Designing a minibinder against a bacterial 3-demethylubiquinone-9 3-methyltransferase

The starting design is a 76-residue minibinder that meets its target, a bacterial 3-demethylubiquinone-9 3-methyltransferase, with its first strand and its helix.

Target sequence: MLVVQFTLAGQEYMALNGGRRFEYTHAISFKIDCADQAEVDRLWDALSSDGGSVERCGWLRDRYGVYWQIVPTVLPELLGGPDRAGAERAMQAMLQMAKLDIAGLRKAYEGKSAA

Starting design: SPDEAFRVLVSIMDLDEETGDLEVTFLYRNRDGEHRRAVVRITPDNRARVVEADEELTDRDRRDLFIYAPMNRAQV

The binder's first strand pairs with a target strand, its L9, S11 and M13 forming backbone hydrogen bonds to target K31, S29 and A27. Along the binder's helix, I67 rests on target P76 and L79, P70 on target M91, and M71 among target C57, Q69, V71 and M94. Every structure and binding effect here is computed, not measured. Each trial mutates the incumbent, the best binder so far.

1. Problem: What does S11Y do in the binder's first strand? Solution: The ranking hardly moves, and the starting design stays. Tyrosine keeps the backbone bond to target S29 and trades serine's side-chain hydrogen bonds to target S29 and Q69 for packing on target K31 and Q69. The exchange appears roughly even.

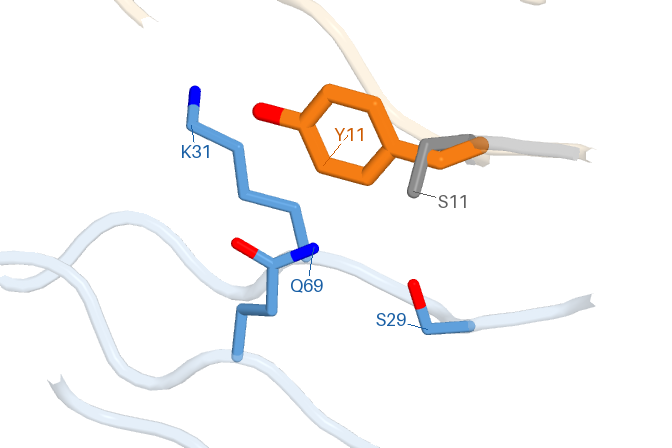
S11Y near target S29, K31 and Q69, with the old side chain gray, the new one orange and target residues blue. Each close-up shows one of several predicted models, with close polar atoms joined by dashes; the text goes by what most predictions agree on, which may be fewer bonds.

2. Problem: How does L9M fare on the same strand? Solution: It ranks level with the incumbent and is not kept. Leucine and methionine both bond to target K31 through the backbone, which suggests the side chain matters little.

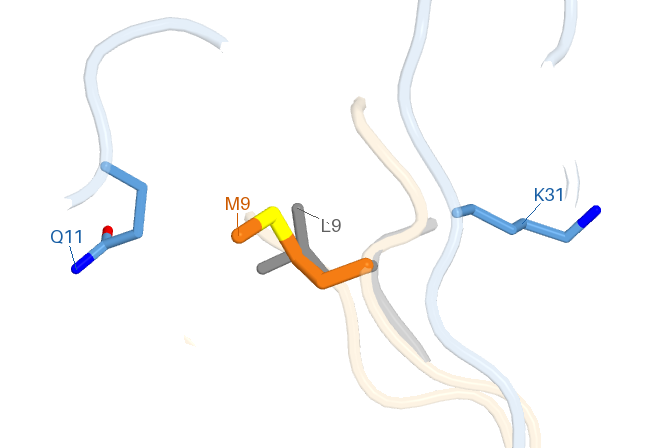
L9M beside target Q11 and K31.

3. Problem: What happens when V10A shortens the next side chain? Solution: Predicted stability is essentially unchanged, so valine stays. Alanine still touches target F30 but no longer reaches target I28. That contact seems dispensable, or is offset by a new hydrogen bond from binder Y68 to target K31.

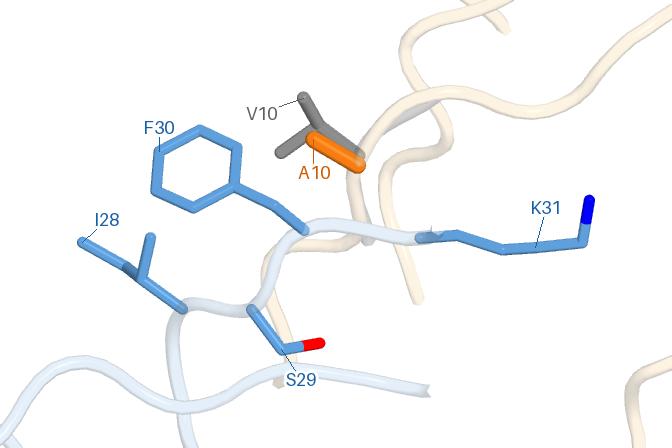
V10A with target I28, S29, F30 and K31.

4. Problem: What does Q75M do at the end of the binder's helix? Solution: It is predicted to stabilize the complex and becomes the incumbent. Glutamine hydrogen-bonds to target H26 and packs on it and W59. Methionine gives up the bond, keeps that packing and also reaches target E55 and R56. A flexible, nonpolar chain probably covers this surface better than an amide does.

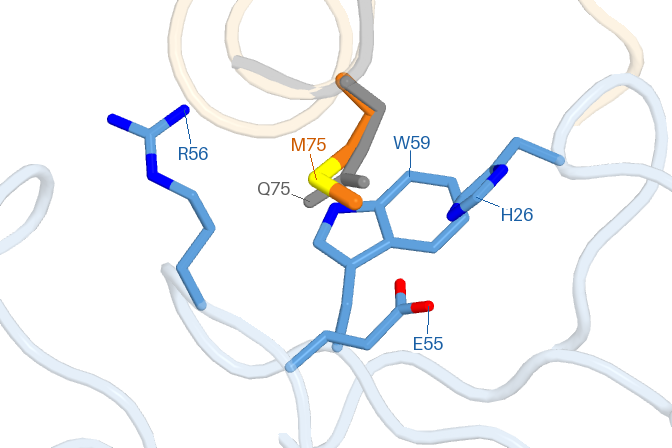
Q75M among target H26, E55, R56 and W59.

5. Problem: How does the first strand take V8I/I12H? Solution: The pair ranks far worse and is dropped. Binder V8 lies against target K31 and binder I12 against target I28, but the variant cannot be placed reliably. Polar histidine may suit I28 poorly, though either mutation could be responsible.

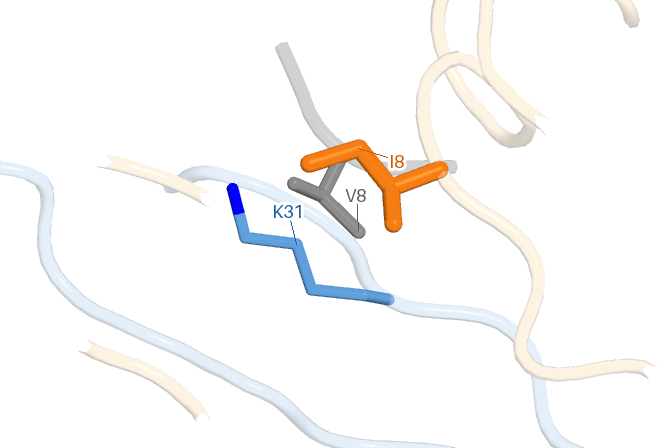
V8I next to target K31.

6. Problem: What follows from R29I in the binder's second strand? Solution: A large predicted destabilization rules it out. The arginine has no lasting contact with the target, yet the variant's binding mode becomes uncertain. The contacts do not explain this; an effect on the binder's own fold is possible.

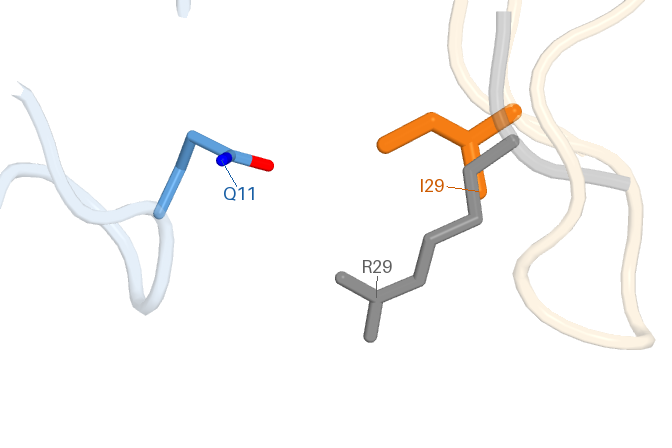
R29I, overlaid on the earlier design's pose, with target Q11.

7. Problem: What comes of A74D in the helix? Solution: It ranks worse, and alanine stays. Alanine nestles against target C57 while its backbone bonds to target R56; with aspartate, no dependable pose emerges. A larger, charged group may be costly to shield from water here.

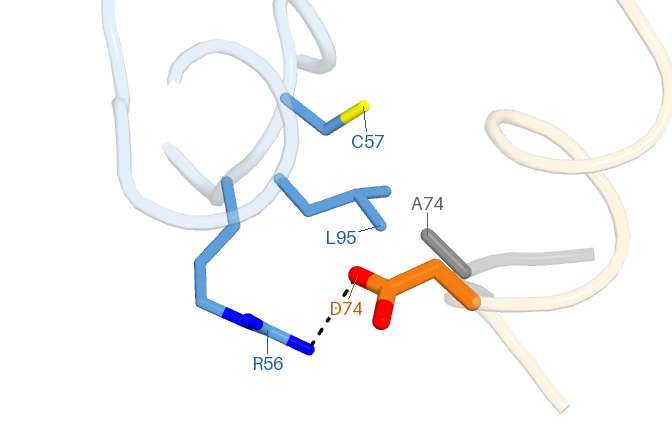
A74D with target R56, C57 and L95.

8. Problem: How does L9T compare with the incumbent? Solution: The two rank about equally, and leucine remains. Threonine preserves the backbone bond to target K31 while neighboring contacts shuffle. As with methionine, the backbone seems to do this position's work.

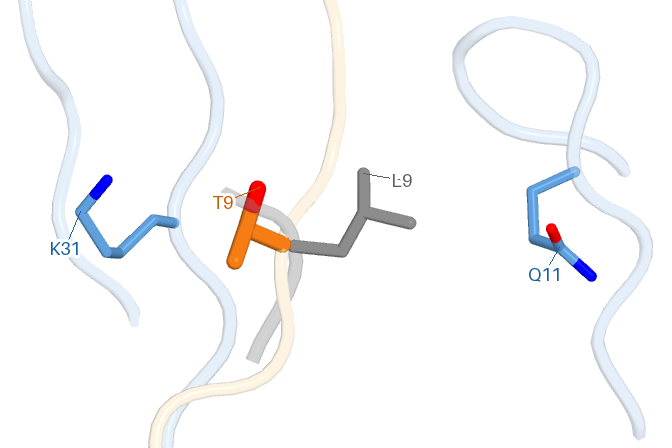
L9T alongside target Q11 and K31.

9. Problem: What does T58S do in the loop before the binder's helix? Solution: It is predicted to stabilize the complex greatly and is carried forward. Neither threonine nor serine touches the target consistently. Elsewhere, binder R63 gains packing on target G80, binder D64 on target P76 and binder M13 on target A27, while binder S11 loses its side-chain bonds. Removing a methyl group may let the helix settle differently, but that is an inference.

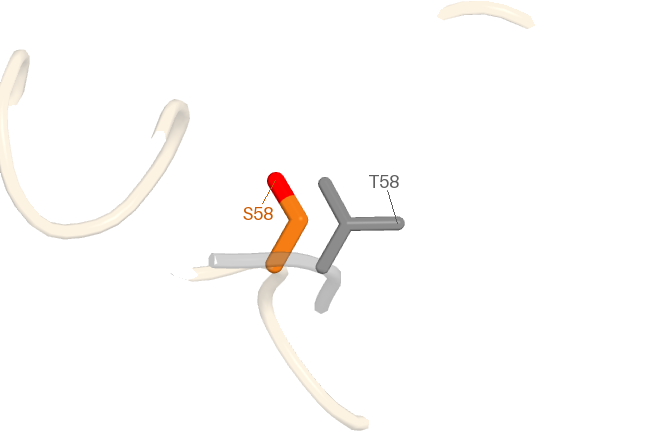
T58S, with no target residue close enough to be drawn.

10. Problem: How does the helix respond to R63V/M71Y? Solution: The variant ranks much worse and is set aside. In the incumbent, binder R63 lies on target P76 and G80, and binder M71 fits among target C57, V71 and M94. The variant has no trustworthy pose. Tyrosine may crowd that pocket and valine may fall short, but the effects cannot be separated.

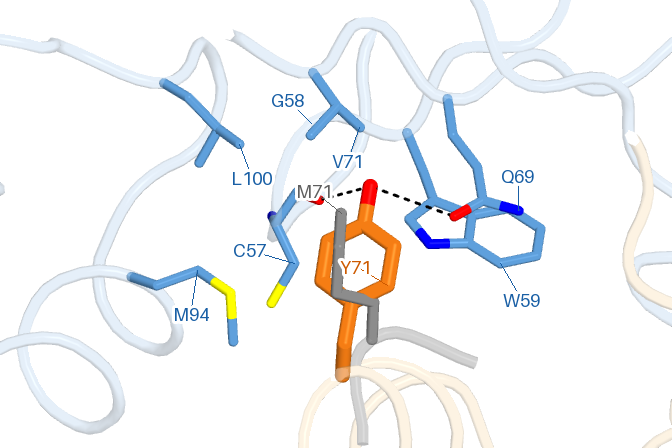
M71Y amid target C57, G58, W59, Q69, V71, M94 and L100.

11. Problem: What about D64E/M75N, also in the helix? Solution: Together they are predicted to destabilize the complex severely and are not kept. Glutamate touches target P76 as aspartate does. Asparagine retains target H26 and W59 but loses methionine's contact with target E55. This fits a preference for a long, nonpolar chain at binder position 75, though D64E may share the blame.

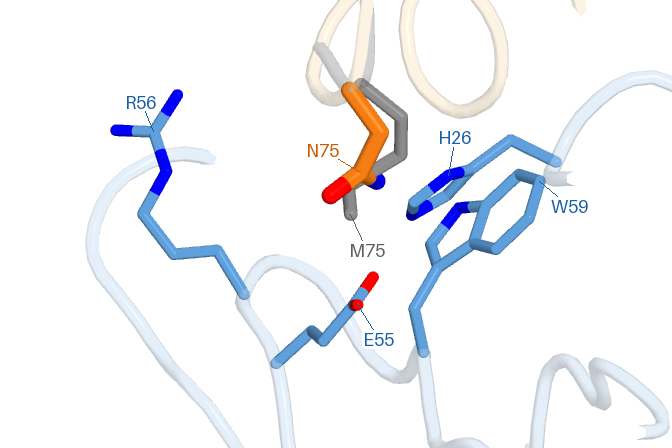
M75N with target H26, E55, R56 and W59.

12. Problem: Where does R7Q/S11V in the first strand land? Solution: It ranks worse, leaving the incumbent in place. Arginine and glutamine both merely graze target D33, and valine keeps the backbone bond to target S29. Some packing shifts elsewhere, including the loss of binder D64 against target P76, but nothing singles out either mutation.

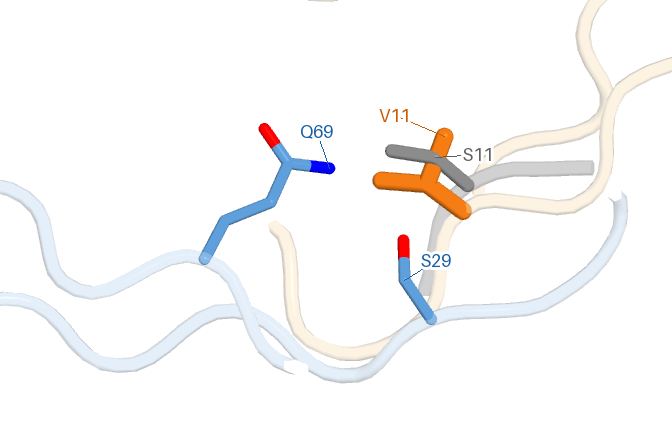
S11V near target S29 and Q69.

13. Problem: What happens when I67F puts a ring on the helix? Solution: The complex is predicted to be much less stable, so isoleucine stays. Isoleucine contacts target L75, P76 and L79; phenylalanine keeps P76 and L79 but exchanges L75 for G80. Both are hydrophobic, so shape is the likelier problem.

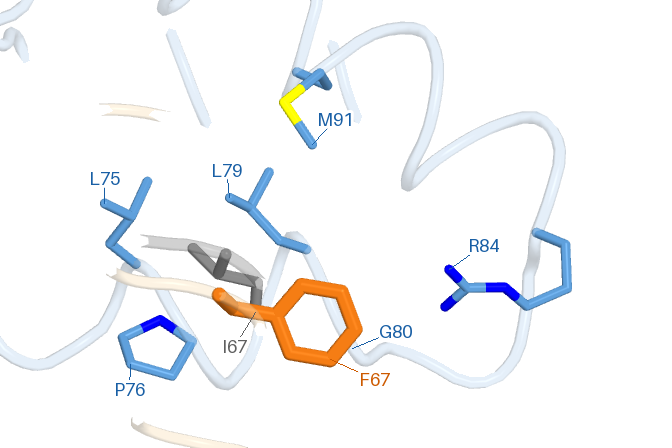
I67F with target L75, P76, L79, G80, R84 and M91.

14. Problem: And what of a ring on the first strand, through I12Y? Solution: This ranks worse and is discarded. Isoleucine packs against target I28, whereas tyrosine only brushes target A27 and I28. The larger residue apparently fits less snugly.

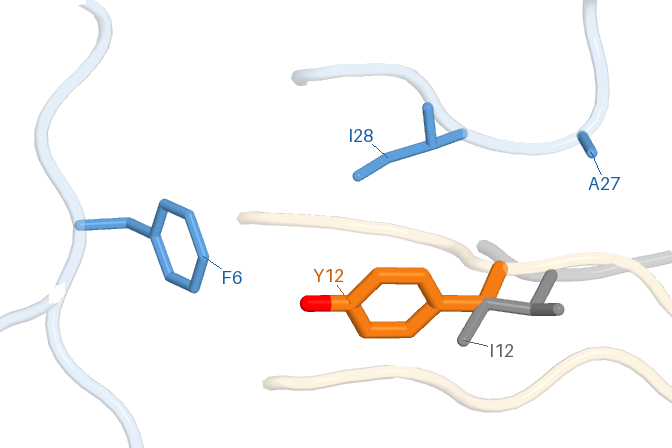
I12Y near target F6, A27 and I28.

15. Problem: What does V8A/R63A do by trimming both strand and helix? Solution: It ranks far below the incumbent and is dropped. Valine's packing and backbone bond with target K31 dwindle to a faint touch, and alanine at binder position 63 loses arginine's hold on target P76 and G80. Either loss, or both, could account for the result.

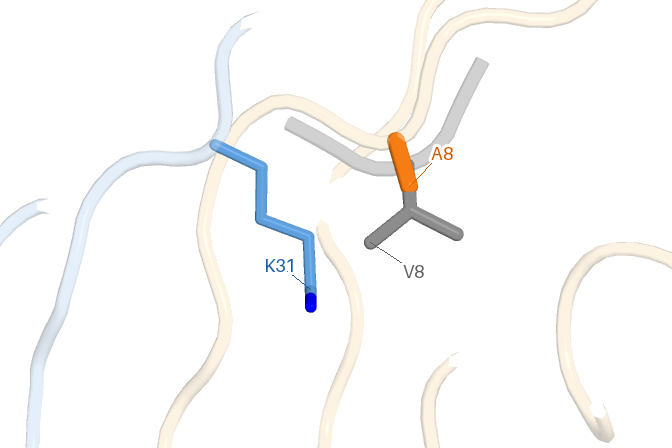
V8A beside target K31.

16. Problem: How does S11N fare in the first strand? Solution: It is predicted to destabilize the complex strongly, and serine remains. The backbone bond to target S29 survives, but binder V10, R63 and D64 lose packing on target I28, G80 and P76, respectively. Size alone is an unlikely cause, since tyrosine was tolerated in the starting design. Asparagine's low preference for strands may contribute.

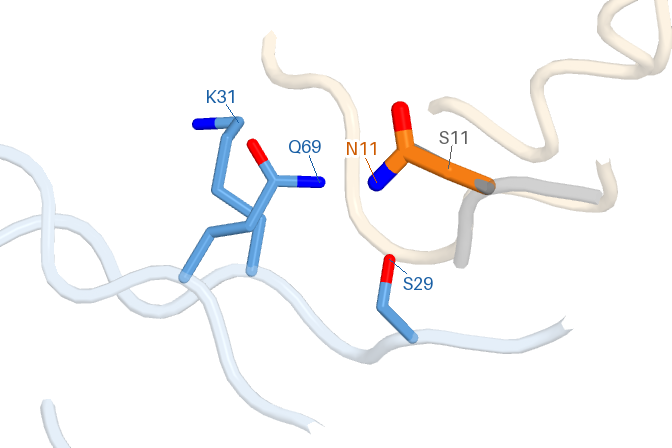
S11N with target S29, K31 and Q69.

17. Problem: What results from D14A/P70V, in the first strand and the helix? Solution: The pair ranks better and becomes the incumbent. Binder position 14 makes no steady contact either way, and valine packs on target M91 as proline does. Binder R60 gains a salt bridge to target E77, and binder S11 recovers its side-chain bonds to target S29 and Q69. Replacing proline may regularize the helix, but neither mutation is tested alone.

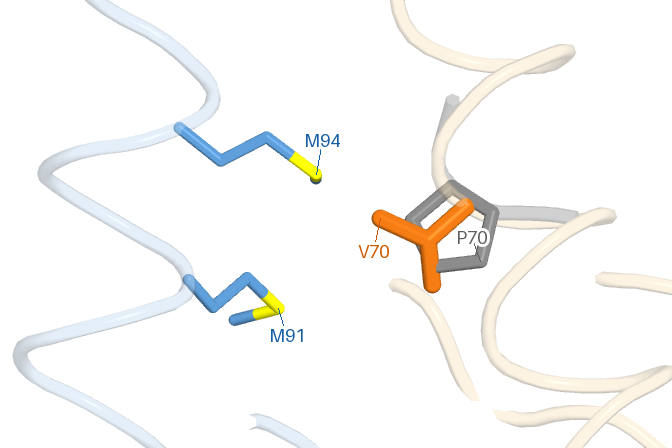
P70V beside target M91 and M94.

The best design carries D14A/T58S/P70V/Q75M. It ranks far better than the start, and its interface is predicted with confidence.

Final design: SPDEAFRVLVSIMALDEETGDLEVTFLYRNRDGEHRRAVVRITPDNRARVVEADEELSDRDRRDLFIYAVMNRAMV

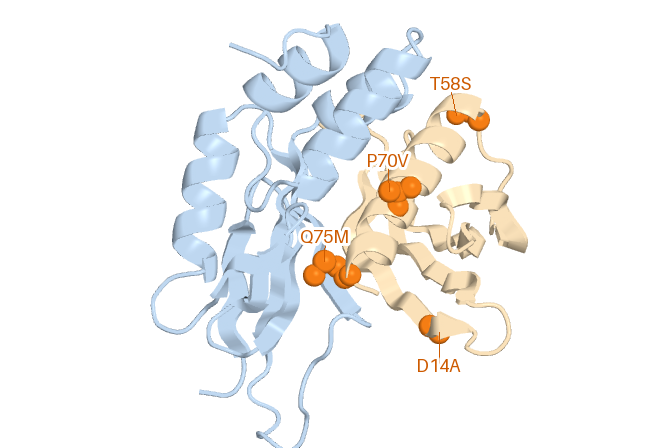
The final complex, with the target pale blue, the binder pale orange and side chains that differ from the start as orange spheres.

For this target, the predictions favor a strand that pairs with target A27, S29 and K31 through the backbone of binder positions 13, 11 and 9. Position 9 accepts varied side chains, and position 10 tolerates alanine. Serine suits position 11, isoleucine at 12 fits target I28, and valine at 8 covers target K31.

On the binder's helix, they favor isoleucine at 67 against target P76 and L79, a small alanine at 74 against target C57, and methionine at 75 across target H26 and W59. The best design also has methionine at 71 among target C57, V71 and M94, valine at 70 on target M91, and arginines at 60 and 63 paired with target E77, although their separate contributions are untested.

The predictions argue against the aromatic rings tried at binder positions 12 and 67, asparagine at 11 and aspartate at 74. Binder positions without steady target contact deserve care too: serine is strongly favored over threonine at 58, and arginine over isoleucine at 29.